# Side chains at a minibinder's interface with Mucin-6

The target was human Mucin-6 (MUC6).

Target sequence: GHCSLEGGSFVTTFDARPYRFHGTCTYILLQSPQLPEDGALMAVYDKSGVSHSETSLVAVVYLSRQDKIVISQDEVVTNNGEAKWLPYKTRNITVFRQTSTHLQMATSFGLELVVQLRPIFQAYVTVGPQFRGQTRGLCGNFNGDTTDDFTTSMGIAEGTASLFVDSWRAGNCPAALERETDPCS

Starting minibinder: SMKRIRVYIEVEGDPEKIEEAALKIEEIAKELGVEVFVFVREEDGKTVVVIYVEGDEEKVKEFVERVREILKELGAKVEVEEEEL

Predicted structure:
Amino acid sequence: GHCSLEGGSFVTTFDARPYRFHGTCTYILLQSPQLPEDGALMAVYDKSGVSHSETSLVAVVYLSRQDKIVISQDEVVTNNGEAKWLPYKTRNITVFRQTSTHLQMATSFGLELVVQLRPIFQAYVTVGPQFRGQTRGLCGNFNGDTTDDFTTSMGIAEGTASLFVDSWRAGNCPAALERETDPCS
Amino acid sequence: SMKRIRVYIEVEGDPEKIEEAALKIEEIAKELGVEVFVFVREEDGKTVVVIYVEGDEEKVKEFVERVREILKELGAKVEVEEEEL
């Protein structure tokens, strides 16, 4: 299964459903029982221009009970807040520089992440067949049916990307506060 | 304190009541300046809510105590595991 995060907040799900959104938060890309230790892959988006409608990917985060691996657009990789030299290896995860412009996170549990650092910060998520029908988040449910890829965190299938994406916000999000403070008022 | 910790909280209970508490939980996290990530998963036919909270040790511990109190009032089963960073 392949999920991509490209350009100006464009996403293509594991079932090949494309959509775009605008937001400045951390979102859950992928959650699955196949990820050990309650793992989740998340994406961080921030403003990329002068208006809030211009947002782009700035980091990808893998969070579990033991690890919080952050790959950010400044080309730094951290685990639990500590910068790491590449190649970086834990028990189940290896992060390494694949090319001058690409980093890769490989895992023993069927998740692979490739991050393009330049010219535009983009991410490509690959999961093995064991994930089929067992994924949740912005990358969809991987069931071969695009009509329910916009399933919210509470299990409601939505017809629009905006309600779906908003339901996958992780935690306390500065973007919600920024929407409440209109600079033109 | 300069020490940072991560706490894992596992909550089992009525998903609707847990969702009602989510706004209070978010307000507490904002007040205390701690980072919170909330996930929902299914285990053996039951809905389980997973909460990761991390930040300054004293603030995270206060967060956990306040959240335990809210969830206890809802009749939710709560399990907590700490991890030092």
């Amino acid at each position: 299964g392949h999920c991509s995060l490209e350009g100006g907040s464009f996403v293509t799900t594991f079932d090949a459903r494309p959509y775009r959104f605008h937001g400045t938060c951390t979102y859950i890309l992928l959650q699955s029982p196949q990820l050990p230790e309650d793992g989740a892959l998340m994406a961080v988006y921030d403003k990329s221009g002068v208006s809030h409608s211009e947002t782009s990917l700035v980091a990808v985060v893998y969070l579990s009970r033991q690890d919080k691996i952050v790959i950010s657009q400044d080309e730094v990789v951290t685990n639990n807040g500590e910068a790491k030299w590449l190649p970086y290896k834990t028990r189940n995860i290896t992060v390494f520089r694949q090319t001058s412009t690409h980093l890769q996170m490989a895992t023993s549990f069927g998740l692979e992440l490739v991050v393009q650092l330049r010219p535009i910060f983009q991410a490509y998520v690959t999961v093995g067949p064991q994930f089929r029908g067992q994924t949740r988040g912005l990358c969809g449910n991987f069931n071969g049916d695009t009509t329910d890829d916009f399933t919210t965190s509470m299990g409601i299938a939505e017809g629009t990307a905006s309600l779906f994406v908003d339901s996958w916000r992780a935690g306390n999000c500065p973007a919600a506060l920024e929407r409440e403070t209109d600079p033109c008022s | 304190s300069m020490k940072r910790i991560r706490v894992y909280i596992e909550v089992e209970g009525d998903p609707e009541k847990i969702e009602e508490a989510a706004l209070k939980i978010e307000e507490i996290a904002k007040e205390l300046g701690v980072e919170v990530f909330v996930f929902v998963r299914e285990e053996d036919g039951k809905t389980v809510v997973v909460i990761y909270v991390e930040g300054d040790e004293e603030k995270v511990k206060e967060f956990v105590e306040r959240v335990r109190e809210i969830l206890k009032e809802l009749g939710a089963k709560v399990e907590v595991e700490e991890e030092e960073l």

Every structure here was predicted, and every binding outcome was inferred from those structures rather than measured.

## The binder's sheet

The first mutant combined E35D in strand 2 with V48T and Y52L in strand 3, and was predicted to be damaging, so the starting design remained the baseline. Binder E35 had formed a salt bridge with target K68, while binder Y52 had rested on target L63, S64 and R65 and hydrogen-bonded to the target's backbone. Binder V48 had no lasting contact. Aspartate has less reach than glutamate, and leucine lacks tyrosine's hydroxyl, but the mutant could not be placed reliably on the target, leaving the cause uncertain.

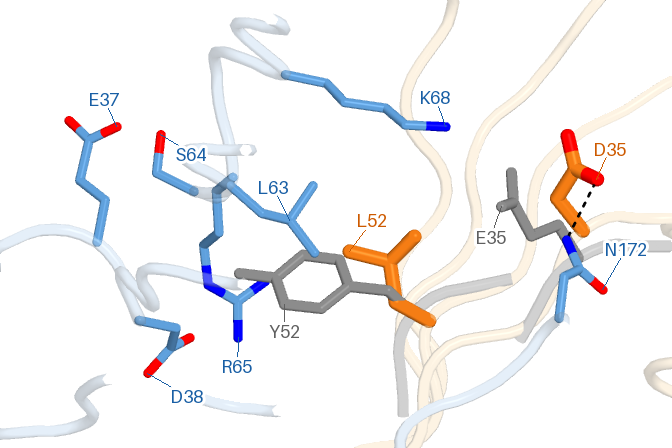
Y52L and E35D are shown near target D38, L63, R65 and K68, with old side chains gray, new ones orange and target residues blue. The close-ups each come from a single predicted structure, whose polar contacts are dashed; only those that persist from model to model count as bonds in the text.

Y8D in strand 1, paired with F37V in strand 2, was also predicted to be damaging and was discarded. Binder Y8 had leaned on target D38 and R65 and hydrogen-bonded to both; aspartate offered only a salt bridge to R65. Binder V37 still met target M42 and L63 but touched I28 instead of K68. The binder shifted, and its E35 lost the salt bridge. Removing broad aromatic surfaces may have loosened the fit.

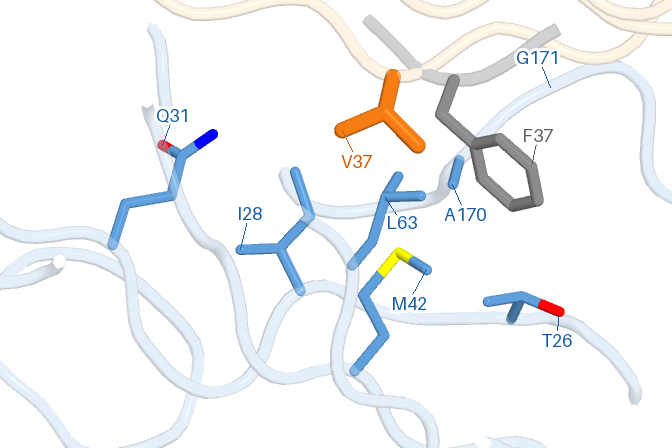
F37V is shown with target T26, I28, M42 and L63.

For V40I in strand 2 together with Y52L, the prediction was advantageous, and both entered the baseline. The backbone hydrogen bond at binder position 40 moved from target R136 to Q31, and isoleucine settled against target S153. Binder L52 kept only the contact with target L63, while binder E10 gained a salt bridge to target R65. Neither mutation could be credited alone, but leucine at 52 was evidently acceptable in this company.

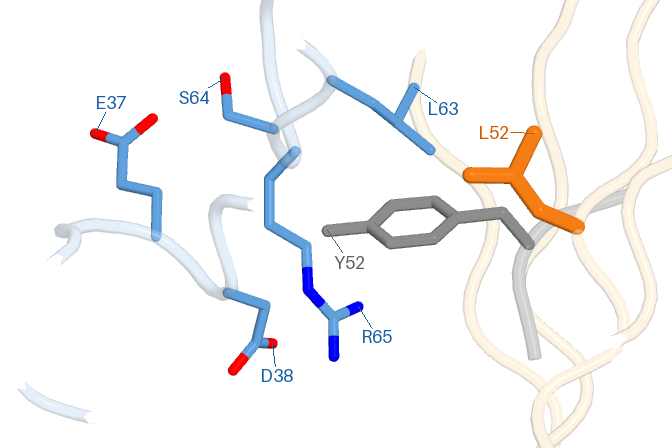
Y52L is shown beside target E37, D38, L63, S64 and R65.

Next came L23A in the helix, with V36T and I40V in strand 2. This mutant was predicted to be severely damaging and was dropped. Binder V40 lost target S153 and returned its backbone bond to R136, while binder T36 gained a hydrogen bond to target N172. Binder position 23 made no steady contact before or after. The contacts hardly explained so large a change; a smaller residue at 23 and a more polar one at 36 may have weakened the binder's own core.

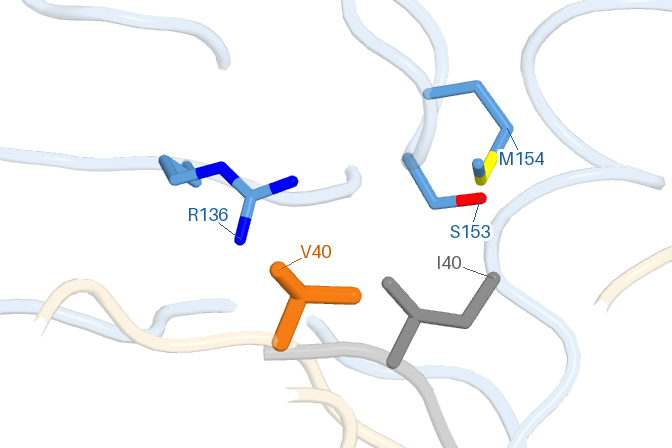
I40V is shown with target R136, S153 and M154.

## The helix and target M154

The helix mutations E16L and E19Y, combined with I40V, were predicted to be advantageous and became the new baseline. Neither glutamate had held a steady target contact in the previous one. Binder Y19 now lay against target M154 and R169 and hydrogen-bonded to the backbone of S167 and R169, while binder L16 only brushed M154. Tyrosine plausibly suited this patch because its ring can cover methionine while its hydroxyl reaches backbone groups. Binder V40 retained target Q31 and S153 this time, so those contacts did not require isoleucine.

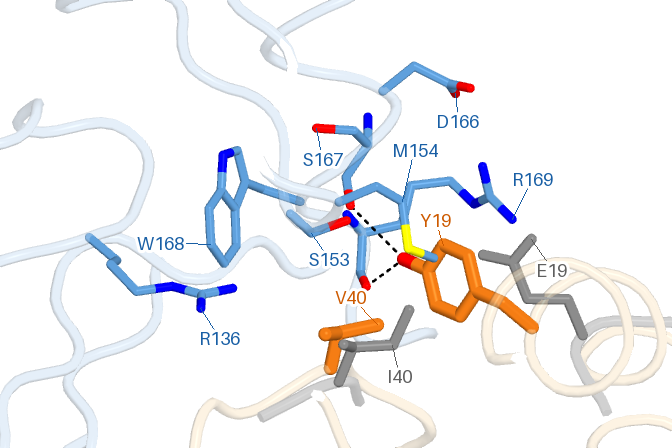
I40V and E19Y are shown with target S153, M154, S167 and R169.

Restoring the glutamates through L16E and Y19E, with L52F in strand 3, was predicted to be highly damaging, and the baseline stood. Both helix positions lost touch with the target, and binder V40 lost its bond to target Q31. Binder F52 extended beyond target L63 to S64 and R65, but this wider coverage apparently could not compensate.

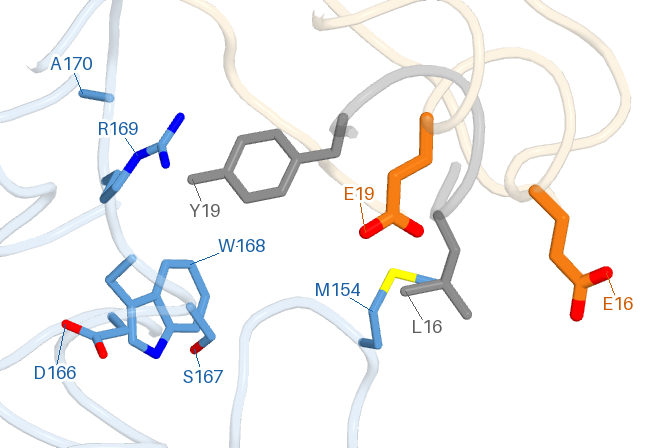
Y19E and L16E are shown near target M154, S167 and R169.

When L16E and Y19E came with V36I in strand 2, the predicted effect was again severely damaging, and nothing was kept. Binder E16 made no steady contact and E19 merely grazed target M154. Binder I36 skimmed target G171 and N172 as well as A170, which valine had already brushed. Binder F39 and V40 lost their packing against target A170 and S153, respectively, suggesting that the sheet's fit suffered too.

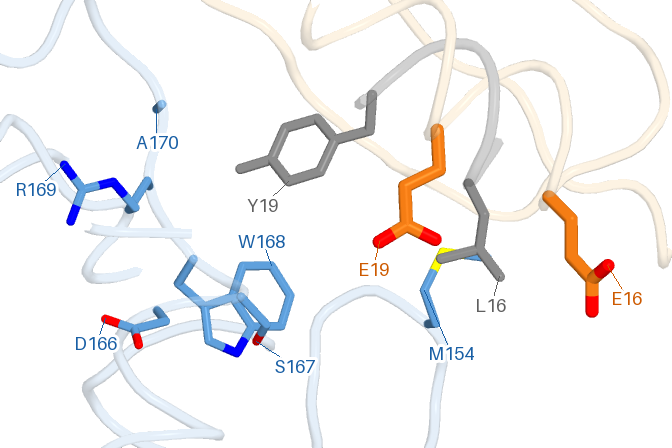
Y19E and L16E are shown with target M154 and the stretch from D166 to A170.

A mutant confined to the helix, carrying L16E, Y19E and L23Y, was predicted to be damaging and was set aside. Neither glutamate engaged the target. Binder Y23 reached target R169, A176 and R179, unlike leucine, but only lightly. A tyrosine one turn along the helix seemed a poor substitute for the one at 19.

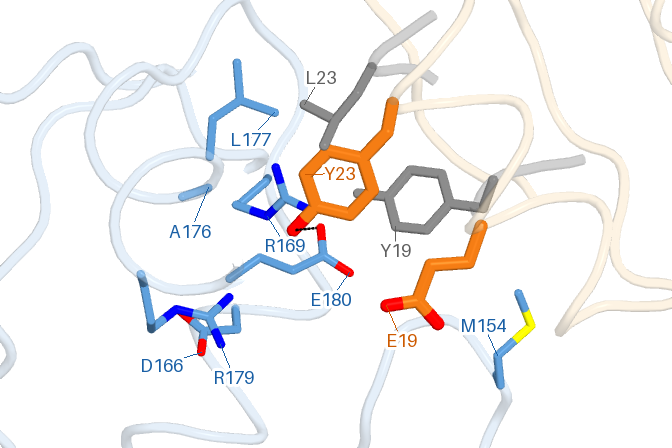
Y19E and L23Y are shown with target M154, R169, A176 and R179.

Combining L16E and Y19E with V50T in strand 3 likewise gave a damaging prediction, leaving the baseline unchanged. The contacts of binder positions 16 and 19 disappeared, and neither valine nor threonine at 50 held the target. Every mutant restoring both glutamates had fared worse, which implicated that shared change. The contacts pointed to Y19 more than L16, although the two were never separated.

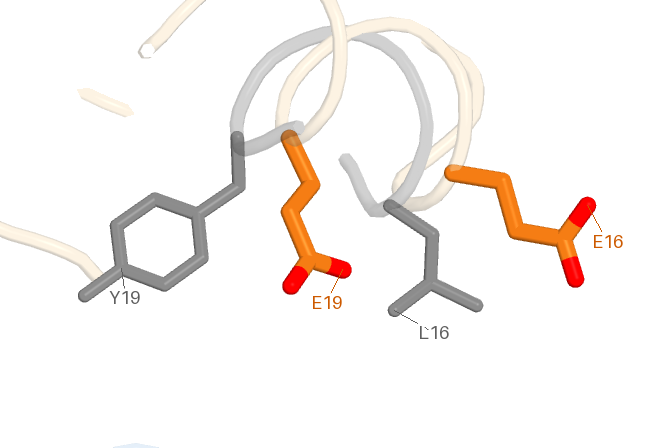
Y19E and L16E are shown with the old binder overlaid on the new pose and no target residue near enough to draw.

## The third strand and neighboring positions

On its own, T47L in strand 3 was predicted to be advantageous, and it joined the baseline. Threonine had only grazed target S153, whereas leucine nestled against target M154. The gain belonged to this single mutation, probably because a longer, nonpolar side chain helped cover the same methionine that binder Y19 touched.

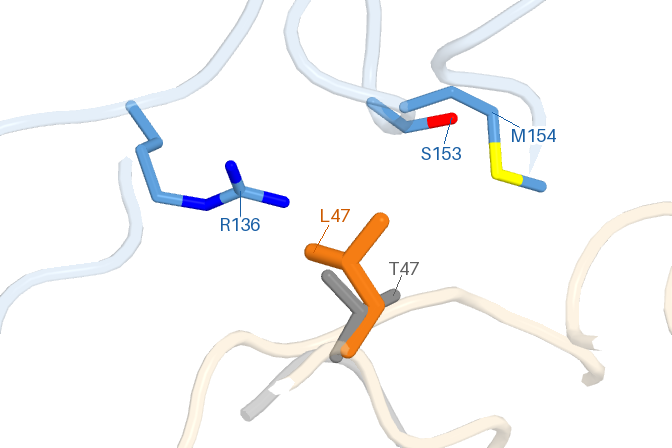
T47L is shown beside target R136, S153 and M154.

K30E in the helix and L52W in strand 3 were predicted to be tolerated, with no clear change, and were not adopted. Binder position 30 remained without a steady contact. Binder W52 touched target K68 in addition to L63, but binder E54 lost its salt bridge to that lysine. Binder E26 meanwhile gained one with target R169, so gains and losses may have canceled.

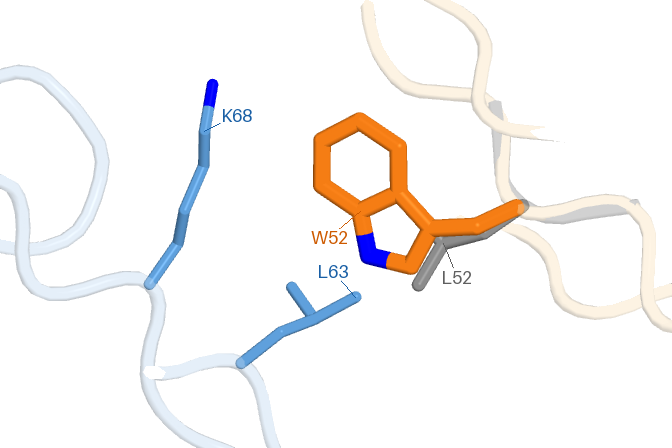
L52W is shown with target L63 and K68.

The prediction for L47Y was neutral: tyrosine was tolerated, and the baseline kept leucine. Both side chains rested on target M154, which suggested that covering the methionine mattered more than having a ring or hydroxyl there.

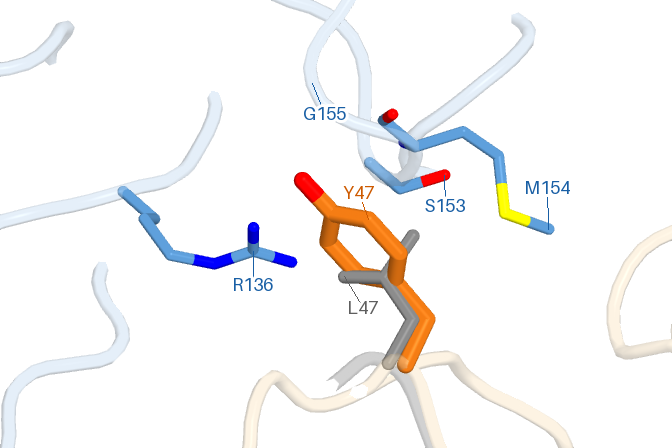
L47Y is shown near target R136, S153, M154 and G155.

E26Y in the helix, V40F in strand 2 and L52W were together predicted to be tolerated without benefit, so the baseline held. Binder Y26 turned a glancing contact into packing against target G171 and N172, with a hydrogen bond to the G171 backbone. Binder F40 added target M154, and binder W52 added target K68. However, binder P15 and Y19 both lost M154, so phenylalanine may simply have displaced existing contacts.

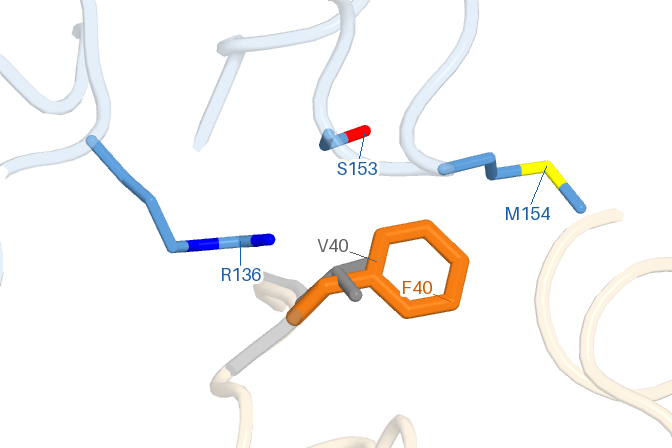
V40F is shown with target R136, S153 and M154.

L16F in the helix, with V38F and E42Y in strand 2, was predicted to be strongly damaging and was rejected. Binder F16 lost leucine's light touch on target M154, and binder Y42 met M154 where glutamate had rested on target R136. Binder position 38 kept its backbone pairing with target A170, but the pose shifted, bringing binder R6 close to the similarly charged target R65. The added bulk may have forced that movement, though no single mutation could be blamed.

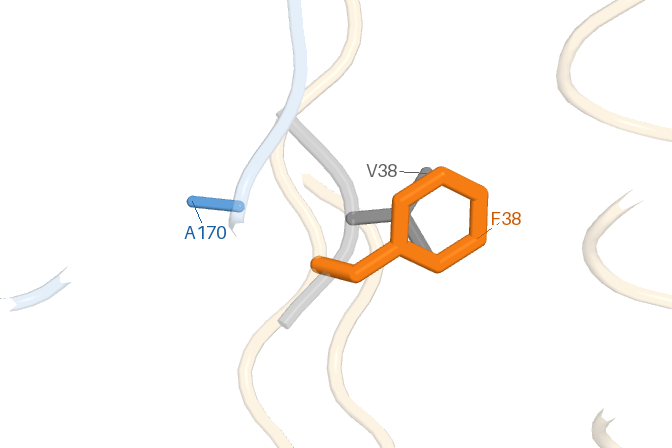
V38F is shown beside target A170.

## The whole interface

The best design was the baseline established by T47L. It differed from the start by E16L, E19Y, T47L and Y52L, and was predicted to be far better, with a confidently modeled interface.

Final sequence: SMKRIRVYIEVEGDPLKIYEAALKIEEIAKELGVEVFVFVREEDGKLVVVILVEGDEEKVKEFVERVREILKELGAKVEVEEEEL

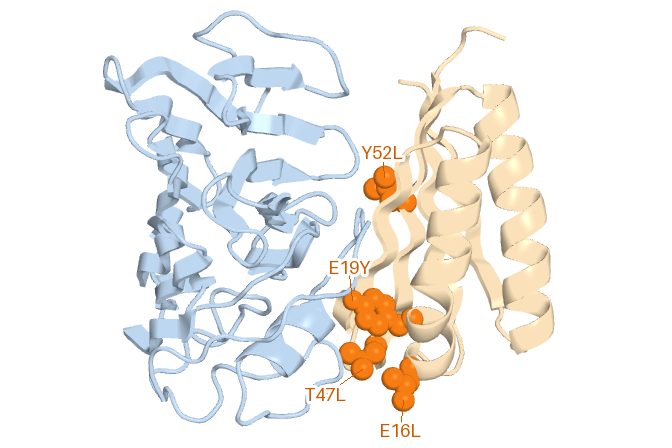
The final complex is shown with the target pale blue, the binder pale orange and side chains that differ from the start as orange spheres.

The predictions favored nonpolar cover for target M154, supplied by binder P15, Y19 and either leucine or tyrosine at 47, with Y19 also bonding to the target's backbone. Along strand 2, the favored design used backbone hydrogen bonds from V38 and V40 to target A170 and Q31. Its aromatic F37 and F39 covered a largely nonpolar target surface that included I28, M42, L63 and A170, and leucine sufficed at binder position 52. Complementary charges surrounded these contacts: binder E10 and E81 met target R65, binder E35 and E54 met target K68, and binder R41 met target D38.

The changes to avoid were all seen in combinations. The predictions disfavored returning binder positions 16 and 19 to glutamate, removing the rings at 8 and 37 together, and placing rings at 16, 38 and 42 at once. They also disfavored mutants that made nonpolar residues with no steady target contact, such as binder L23 and V48, smaller or more polar. Extra bulk at binder positions 26, 40 and 52 brought no predicted gain over the best design, even where it added contacts.